Side-chain preferences of a minibinder against a Bacillales DinB family protein

The target is a DinB family protein from Bacillales, or possibly one domain of it. Its binding site is a mostly helical surface that mixes aromatic and aliphatic side chains with polar and charged ones.

Target sequence: MDVFKSQYDLIKRTRESLFRYCETMSPTDYVKEVEALGGVSIRSLHVHVADCYRVWLGNRGLGKSLSRLKPESVDNVQGMREVFKKTDALVYEFLNEFKNQWDPTVQASWQSDSVELTELWLFTHAITHEFHHRGQIVKIGRQLGYIPPKMNLAKS

The starting binder has 85 residues and meets the site with three helices and its loops: MSYRYFNIAKLIENDKDKSPKAIAIYKYLVFVALEYAFEEVPDEKAYKKAFKQLKKAKTKQDVKDVVYLMDELLPLDDYEYEDDQ

Here is the predicted structure of the unmutated complex.
Amino acid sequence: MDVFKSQYDLIKRTRESLFRYCETMSPTDYVKEVEALGGVSIRSLHVHVADCYRVWLGNRGLGKSLSRLKPESVDNVQGMREVFKKTDALVYEFLNEFKNQWDPTVQASWQSDSVELTELWLFTHAITHEFHHRGQIVKIGRQLGYIPPKMNLAKS
Amino acid sequence: MSYRYFNIAKLIENDKDKSPKAIAIYKYLVFVALEYAFEEVPDEKAYKKAFKQLKKAKTKQDVKDVVYLMDELLPLDDYEYEDDQ
């Protein structure tokens, strides 16, 4: 069973809800730097999510030489959708390359020893990083007056 | 429940795989999420309690229960989304 692919497929489905939320915002608010939060913007956090996949799965995992993605290279939510479309292809390439390299009977290093599970760490780090920054995006959007979308992953 | 914890719990719930491999992967996922949560809410007692329960988890439900414990003890500053009144 390809648990990682199953995880990423679900992540993509829930990411669509966040795209739609961001699309309800004025273009100005999407790129607006929030001084109280150190100058981050919703756009910058969105780009940061995609760039984490590029750096850790693309460069570190697959040995590619992708340049860092700058927030200014993405003009709007549609541009961000295109970035994630390319990022998704990269993630699936990574998962296909390494799908048979993890043995579920090996204890994870986090329990008692320092054995590094590089492919597991890379993927798990990237997806939890996305969940973390999704929370920040929603928090900023709420502070700007945009009602967060219904994020009910269970049936209503 | 925190938006982030809700996403994690649903990720675990929606995957039908109950094999030892899937359980080990979800335990590791929750461990990484616990590290992120501790960075935001640096409560050592809560961290240790959640970590100890995570180490003992043997089923997917056990792993989900750790996420619920994390929401109780390491609450994150984001919202559950409500469908209706």

All structures and outcomes here are computed, not measured, with the effect of each change inferred from how a prediction rates the interface. Each step alters the current lead, the best design so far. Substituted residues always belong to the binder.

Step 1 applies R4A and F51K to the starting design, where R4 lies against target F131 and hydrogen-bonds to target H132, and F51 rests on target W110. The pair is computed to be strongly favorable and becomes the current lead. A4 still touches target F131, while K51 forms a salt bridge with target D113. That charge pairing may explain the gain, although neither substitution is tested alone.

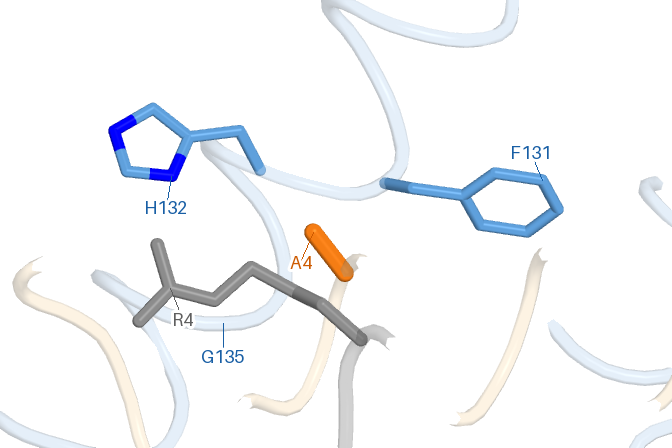
R4A beside target F131, H132 and G135, with the old side chain gray, the new one orange and target residues blue. Here and below, any dashes link polar atoms that lie close in one sampled model; the text counts only contacts that most of the models share.

Step 2 introduces Y3F and D78N. Y3 contacts target R134, G135 and V138, and D78 touches target G135. The variant is expected to reduce affinity and is dropped. F3 trades target V138 for M151, and the salt bridge from binder D77 to target K139 disappears. Removing an acid may loosen the binder's tail from this basic patch.

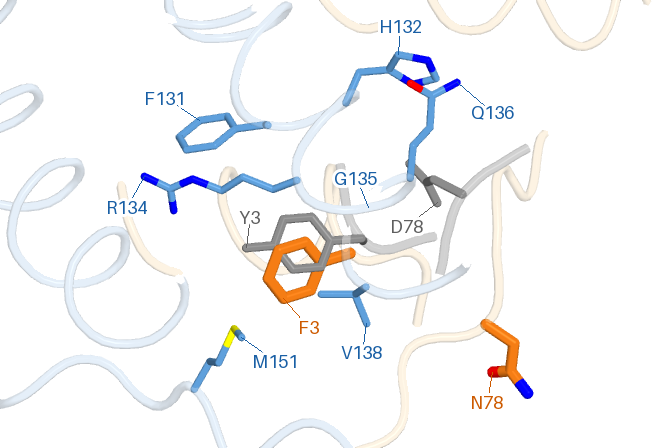
Y3F and D78N near target R134, G135, V138 and M151.

In step 3, I25M alters a contact with target V3 and F4, and F31Y one with target W110 and V115. The computed effect is strongly unfavorable, so neither is kept. M25 leaves target V3 and reaches target Q7 and W102, while Y31 retains only target W110. Helix 2 may seat less well with these altered shapes.

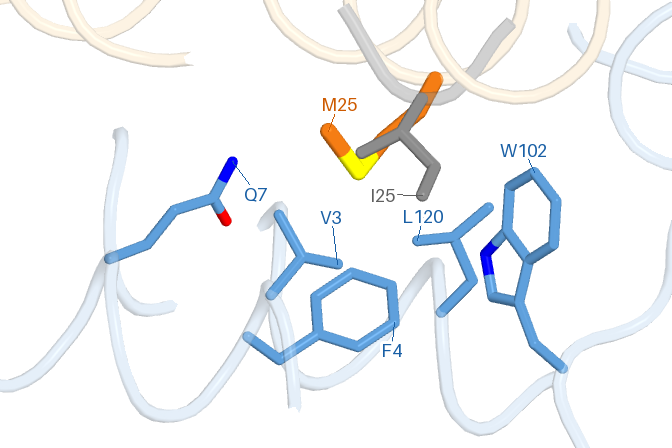
I25M among target V3, F4, Q7 and W102.

Step 4 pairs K55L with Y79F. K55 hydrogen-bonds to the backbone of target Q111; Y79 lies against target V138, K139, R142 and P148, with a backbone hydrogen bond to target G135. Affinity is expected to be greatly reduced, and the current lead stands. Both hydrogen bonds vanish, and F79 moves to target M151. Leucine cannot replace lysine as a donor, and the tyrosine hydroxyl may help position the tail.

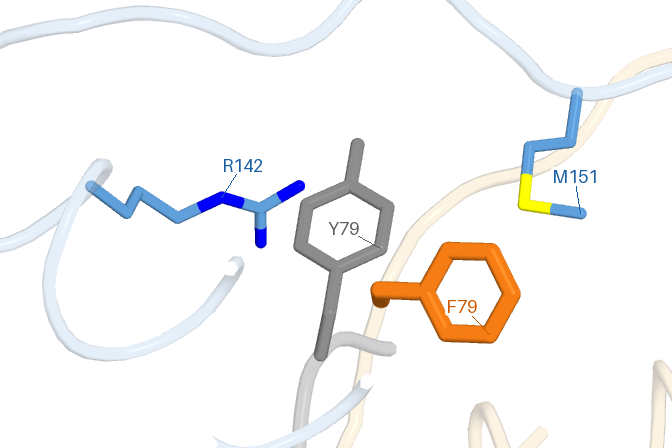
Y79F with target R142 and M151, the old binder overlaid on the new pose.

Step 5 makes A4H and D15I, where A4 touches target F131 and the loop residue D15 only grazes target V3. This combination is expected to enhance affinity and is carried forward. H4 meets target H132, and I15 settles against target S6, Q7 and L10. A branched hydrocarbon plausibly covers that helix surface better than a carboxylate, which prefers water.

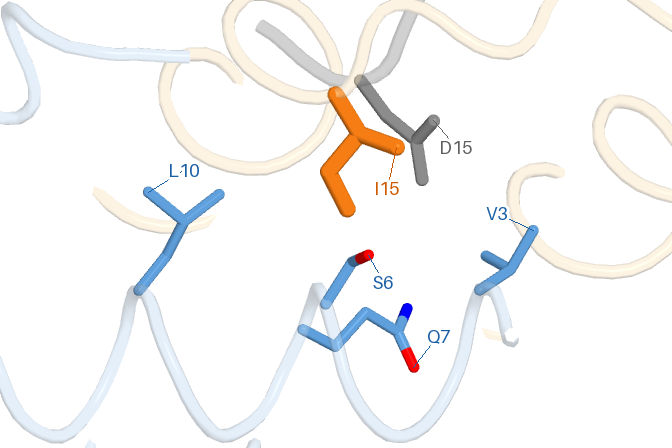
D15I alongside target V3, S6, Q7 and L10.

N14F and V32I follow in step 6, at residues touching target L153 and T124, respectively. The change is computed to be about neutral and is not adopted. Each new side chain keeps the same partner, suggesting that the added bulk finds little more to cover.

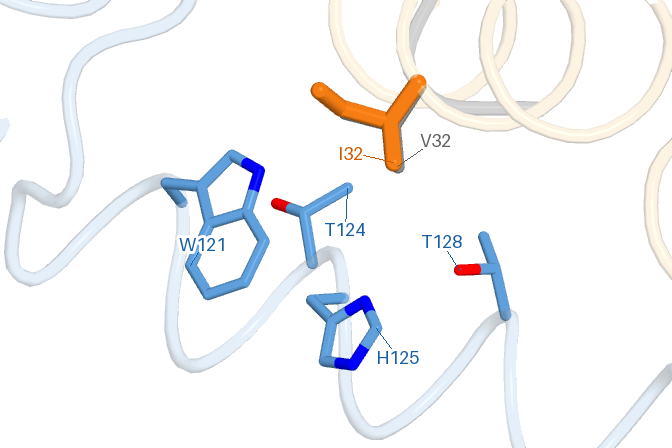
V32I facing target W121, T124, H125 and T128.

Step 7 combines F31Y and V32F, whose original residues rest on target W110 and T124. Computed to be unfavorable, the pair is set aside. Y31 stays on target W110, while F32 spreads across target W121, T124, H125 and T128. Binder L29 loses target T124, so the large ring may displace a useful neighbor, though the hydroxyl at position 31 could also contribute.

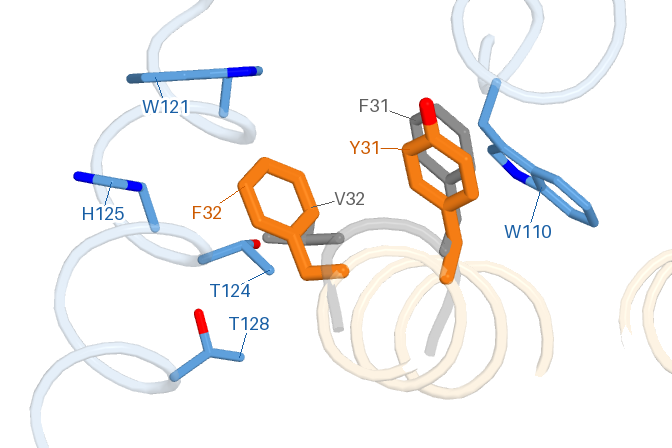
V32F and F31Y with target W110, W121, T124, H125 and T128.

Step 8 tries K16L and F31I. K16 has no lasting partner, whereas F31 lies on target W110. Reduced affinity is expected, and the current lead is retained. L16 remains off the interface and I31 still touches the tryptophan, but an aliphatic branch may match the flat indole less well than a phenyl ring does.

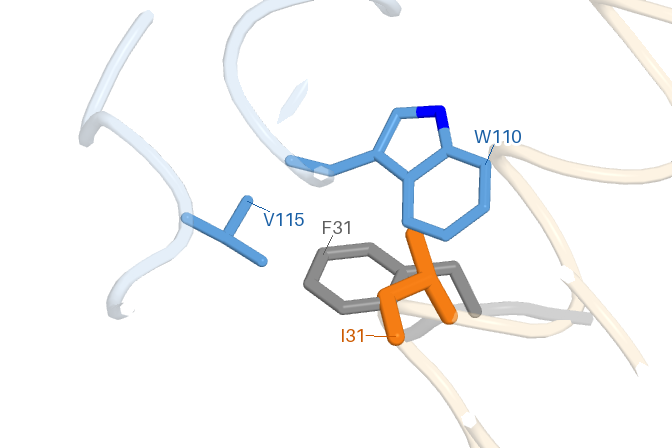
F31I next to target W110 and V115.

In step 9, H4F replaces a histidine touching target H132, and E35Q a glutamate without a stable contact. The result is computed to be favorable and becomes the current lead. Binder F4 spans target T128, F131 and H132, while Q35 brushes target D113 and V115. Binder Y47 and K51 gain hydrogen bonds to target D113 and the target Q111 backbone, respectively. Broader ring packing and less negative charge near the target aspartate could both help.

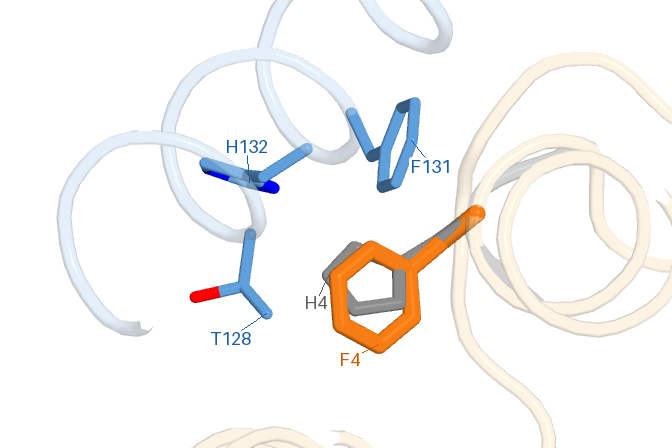
H4F against target T128, F131 and H132.

Step 10 brings Y36T and Y47I, replacing tyrosines that hydrogen-bond to target H132 and D113, respectively. Expected affinity is essentially unchanged, and the tyrosines stay. T36 still touches target H132, but I47 has no regular partner. The two hydrogen bonds apparently add little, perhaps because water satisfies these groups equally well.

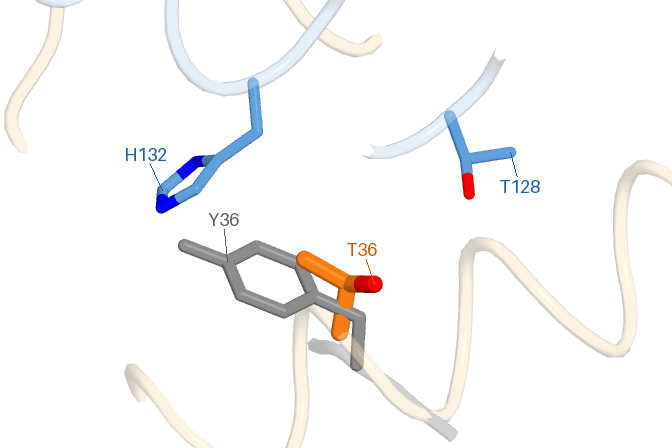
Y36T near target T128 and H132.

Step 11 consists of Q35Y and D83E. Q35 skims target D113 and V115, and D83 skims target K150. With a roughly neutral computed effect, the current lead remains. Neither replacement holds a contact, consistent with both positions being peripheral.

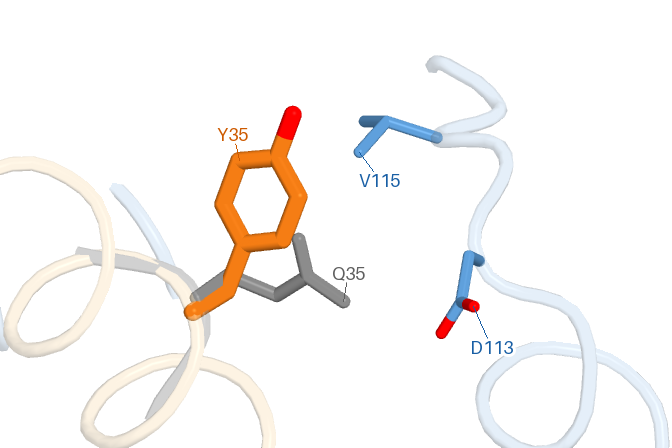
Q35Y with target D113 and V115.

Step 12 introduces K21M, at a residue just reaching target W102, and L29K, at one nestled against target T124 and I127. These substitutions are expected to reduce affinity sharply and are discarded. M21 lies on the tryptophan and K29 keeps the leucine's neighbors, while binder L11 loses target F131. The likely cost is burying a charge with no acidic partner.

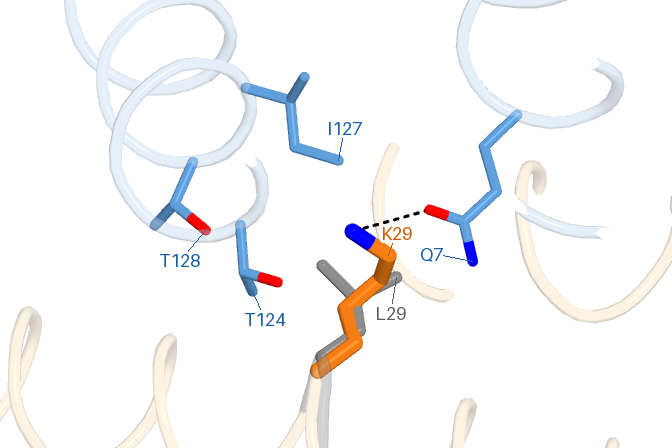
L29K amid target Q7, T124, I127 and T128.

Step 13 makes K10V and L11Y in helix 1. K10 grazes target A154, and L11 fits among target Q7, L10, I11 and F131. The variant is computed to be unfavorable and is not retained. V10 touches target L153, and Y11 adds target I127 to the leucine's partners. Despite the extra contact, tyrosine may be too large or polar for this mostly nonpolar pocket.

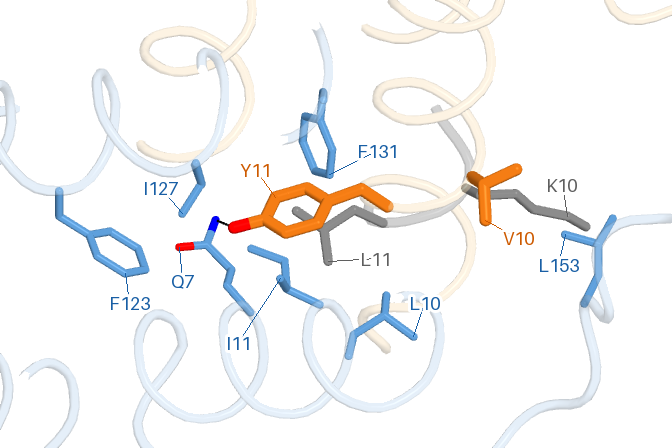
L11Y and K10V with target Q7, L10, I11, I127, F131 and L153.

Y3M and E82D make up step 14. Y3 lies along target R134, G135 and V138, while E82 scarcely reaches target K150. No appreciable change in affinity is expected, so the current lead stays. D82 makes no persistent contact, and M3 covers the same residues as the tyrosine, suggesting that a ring is dispensable here.

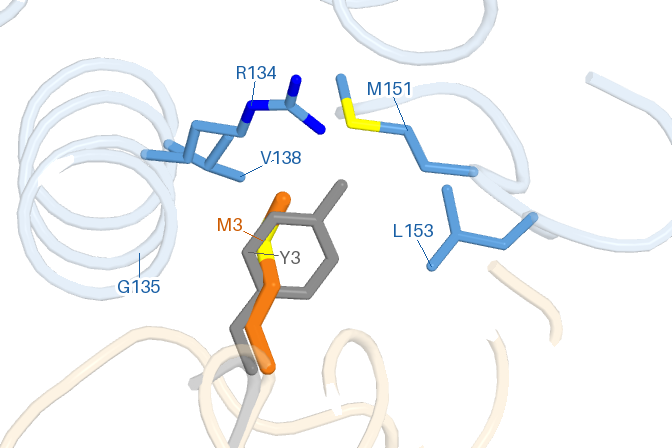
Y3M beside target R134, G135 and V138.

Step 15 couples F4D with A33V. Binder F4 covers target T128, F131 and H132, and A33 lightly touches target T128. The computed outcome is unfavorable, and both are dropped. V33 meets the threonine, while D4 hydrogen-bonds to target H132 but loses the other partners. That bond probably cannot repay the lost nonpolar packing.

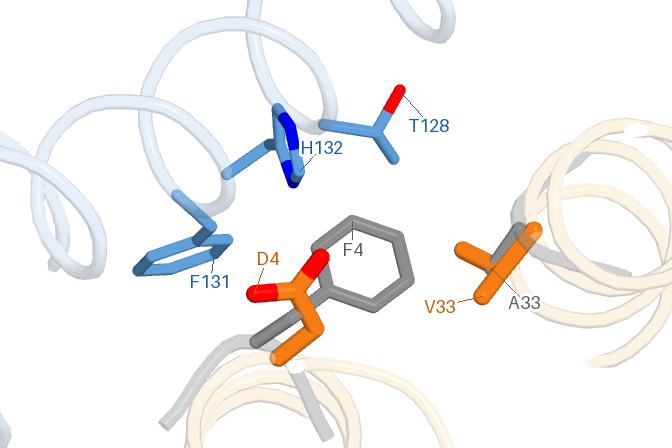
F4D and A33V at target T128, F131 and H132.

In step 16, L29K and F31H replace residues that contact target T124 and I127, and target W110, respectively. The pair is computed to be highly unfavorable and is rejected. The binder cannot be placed reliably, so no contacts explain the result. As in step 12, a buried lysine is a plausible cause, possibly compounded by the more polar ring.

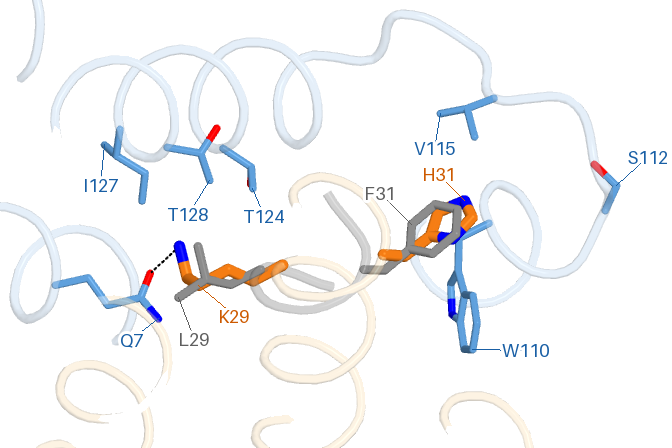
L29K and F31H with target W110, T124 and I127.

Step 17 tests K27L and Y28T. Both original residues touch target W110, and Y28 also reaches target L120, W121 and T124. The change is expected to reduce affinity and is not kept. L27 stays on target W110, but T28 retains only target L120, probably being too short to bridge the tryptophans.

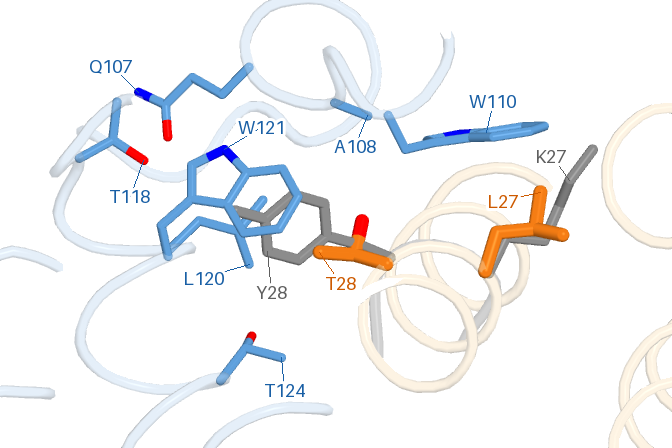
Y28T and K27L among target W110, L120, W121 and T124.

The best design overall is that of step 9, which differs from the start by R4F, D15I, E35Q and F51K. Its modelled interface is confident, and its substitutions together are expected to enhance affinity greatly.

Final sequence: MSYFYFNIAKLIENIKDKSPKAIAIYKYLVFVALQYAFEEVPDEKAYKKAKKQLKKAKTKQDVKDVVYLMDELLPLDDYEYEDDQ

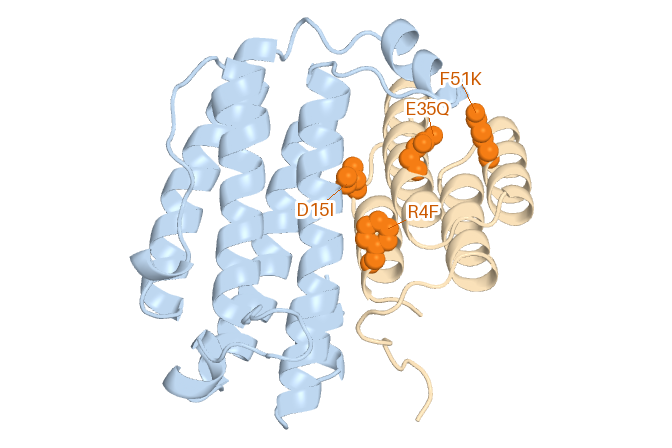
The final complex, with the target pale blue, the binder pale orange and side chains that differ from the start as orange spheres.

Because the substitutions come in pairs, preferences at single positions remain inferences. The predictions favor a largely nonpolar binding face: phenylalanine at binder position 4 over target T128, F131 and H132, leucine at 11 and isoleucine at 15 against target Q7 and L10, isoleucine at 25 by target V3 and F4, and leucine at 29 on target T124 and I127. Binder Y28 and F31 supply the rings preferred around target W110. At the edges, the predictions favor lysines at 51 and 55 near target D113 and Q111, and an acidic tail carrying Y79 near target K139. They argue against charge at binder position 29, aspartate at 4, large rings at 11 or 32, a short side chain at 28, and tyrosine, isoleucine or histidine at 31.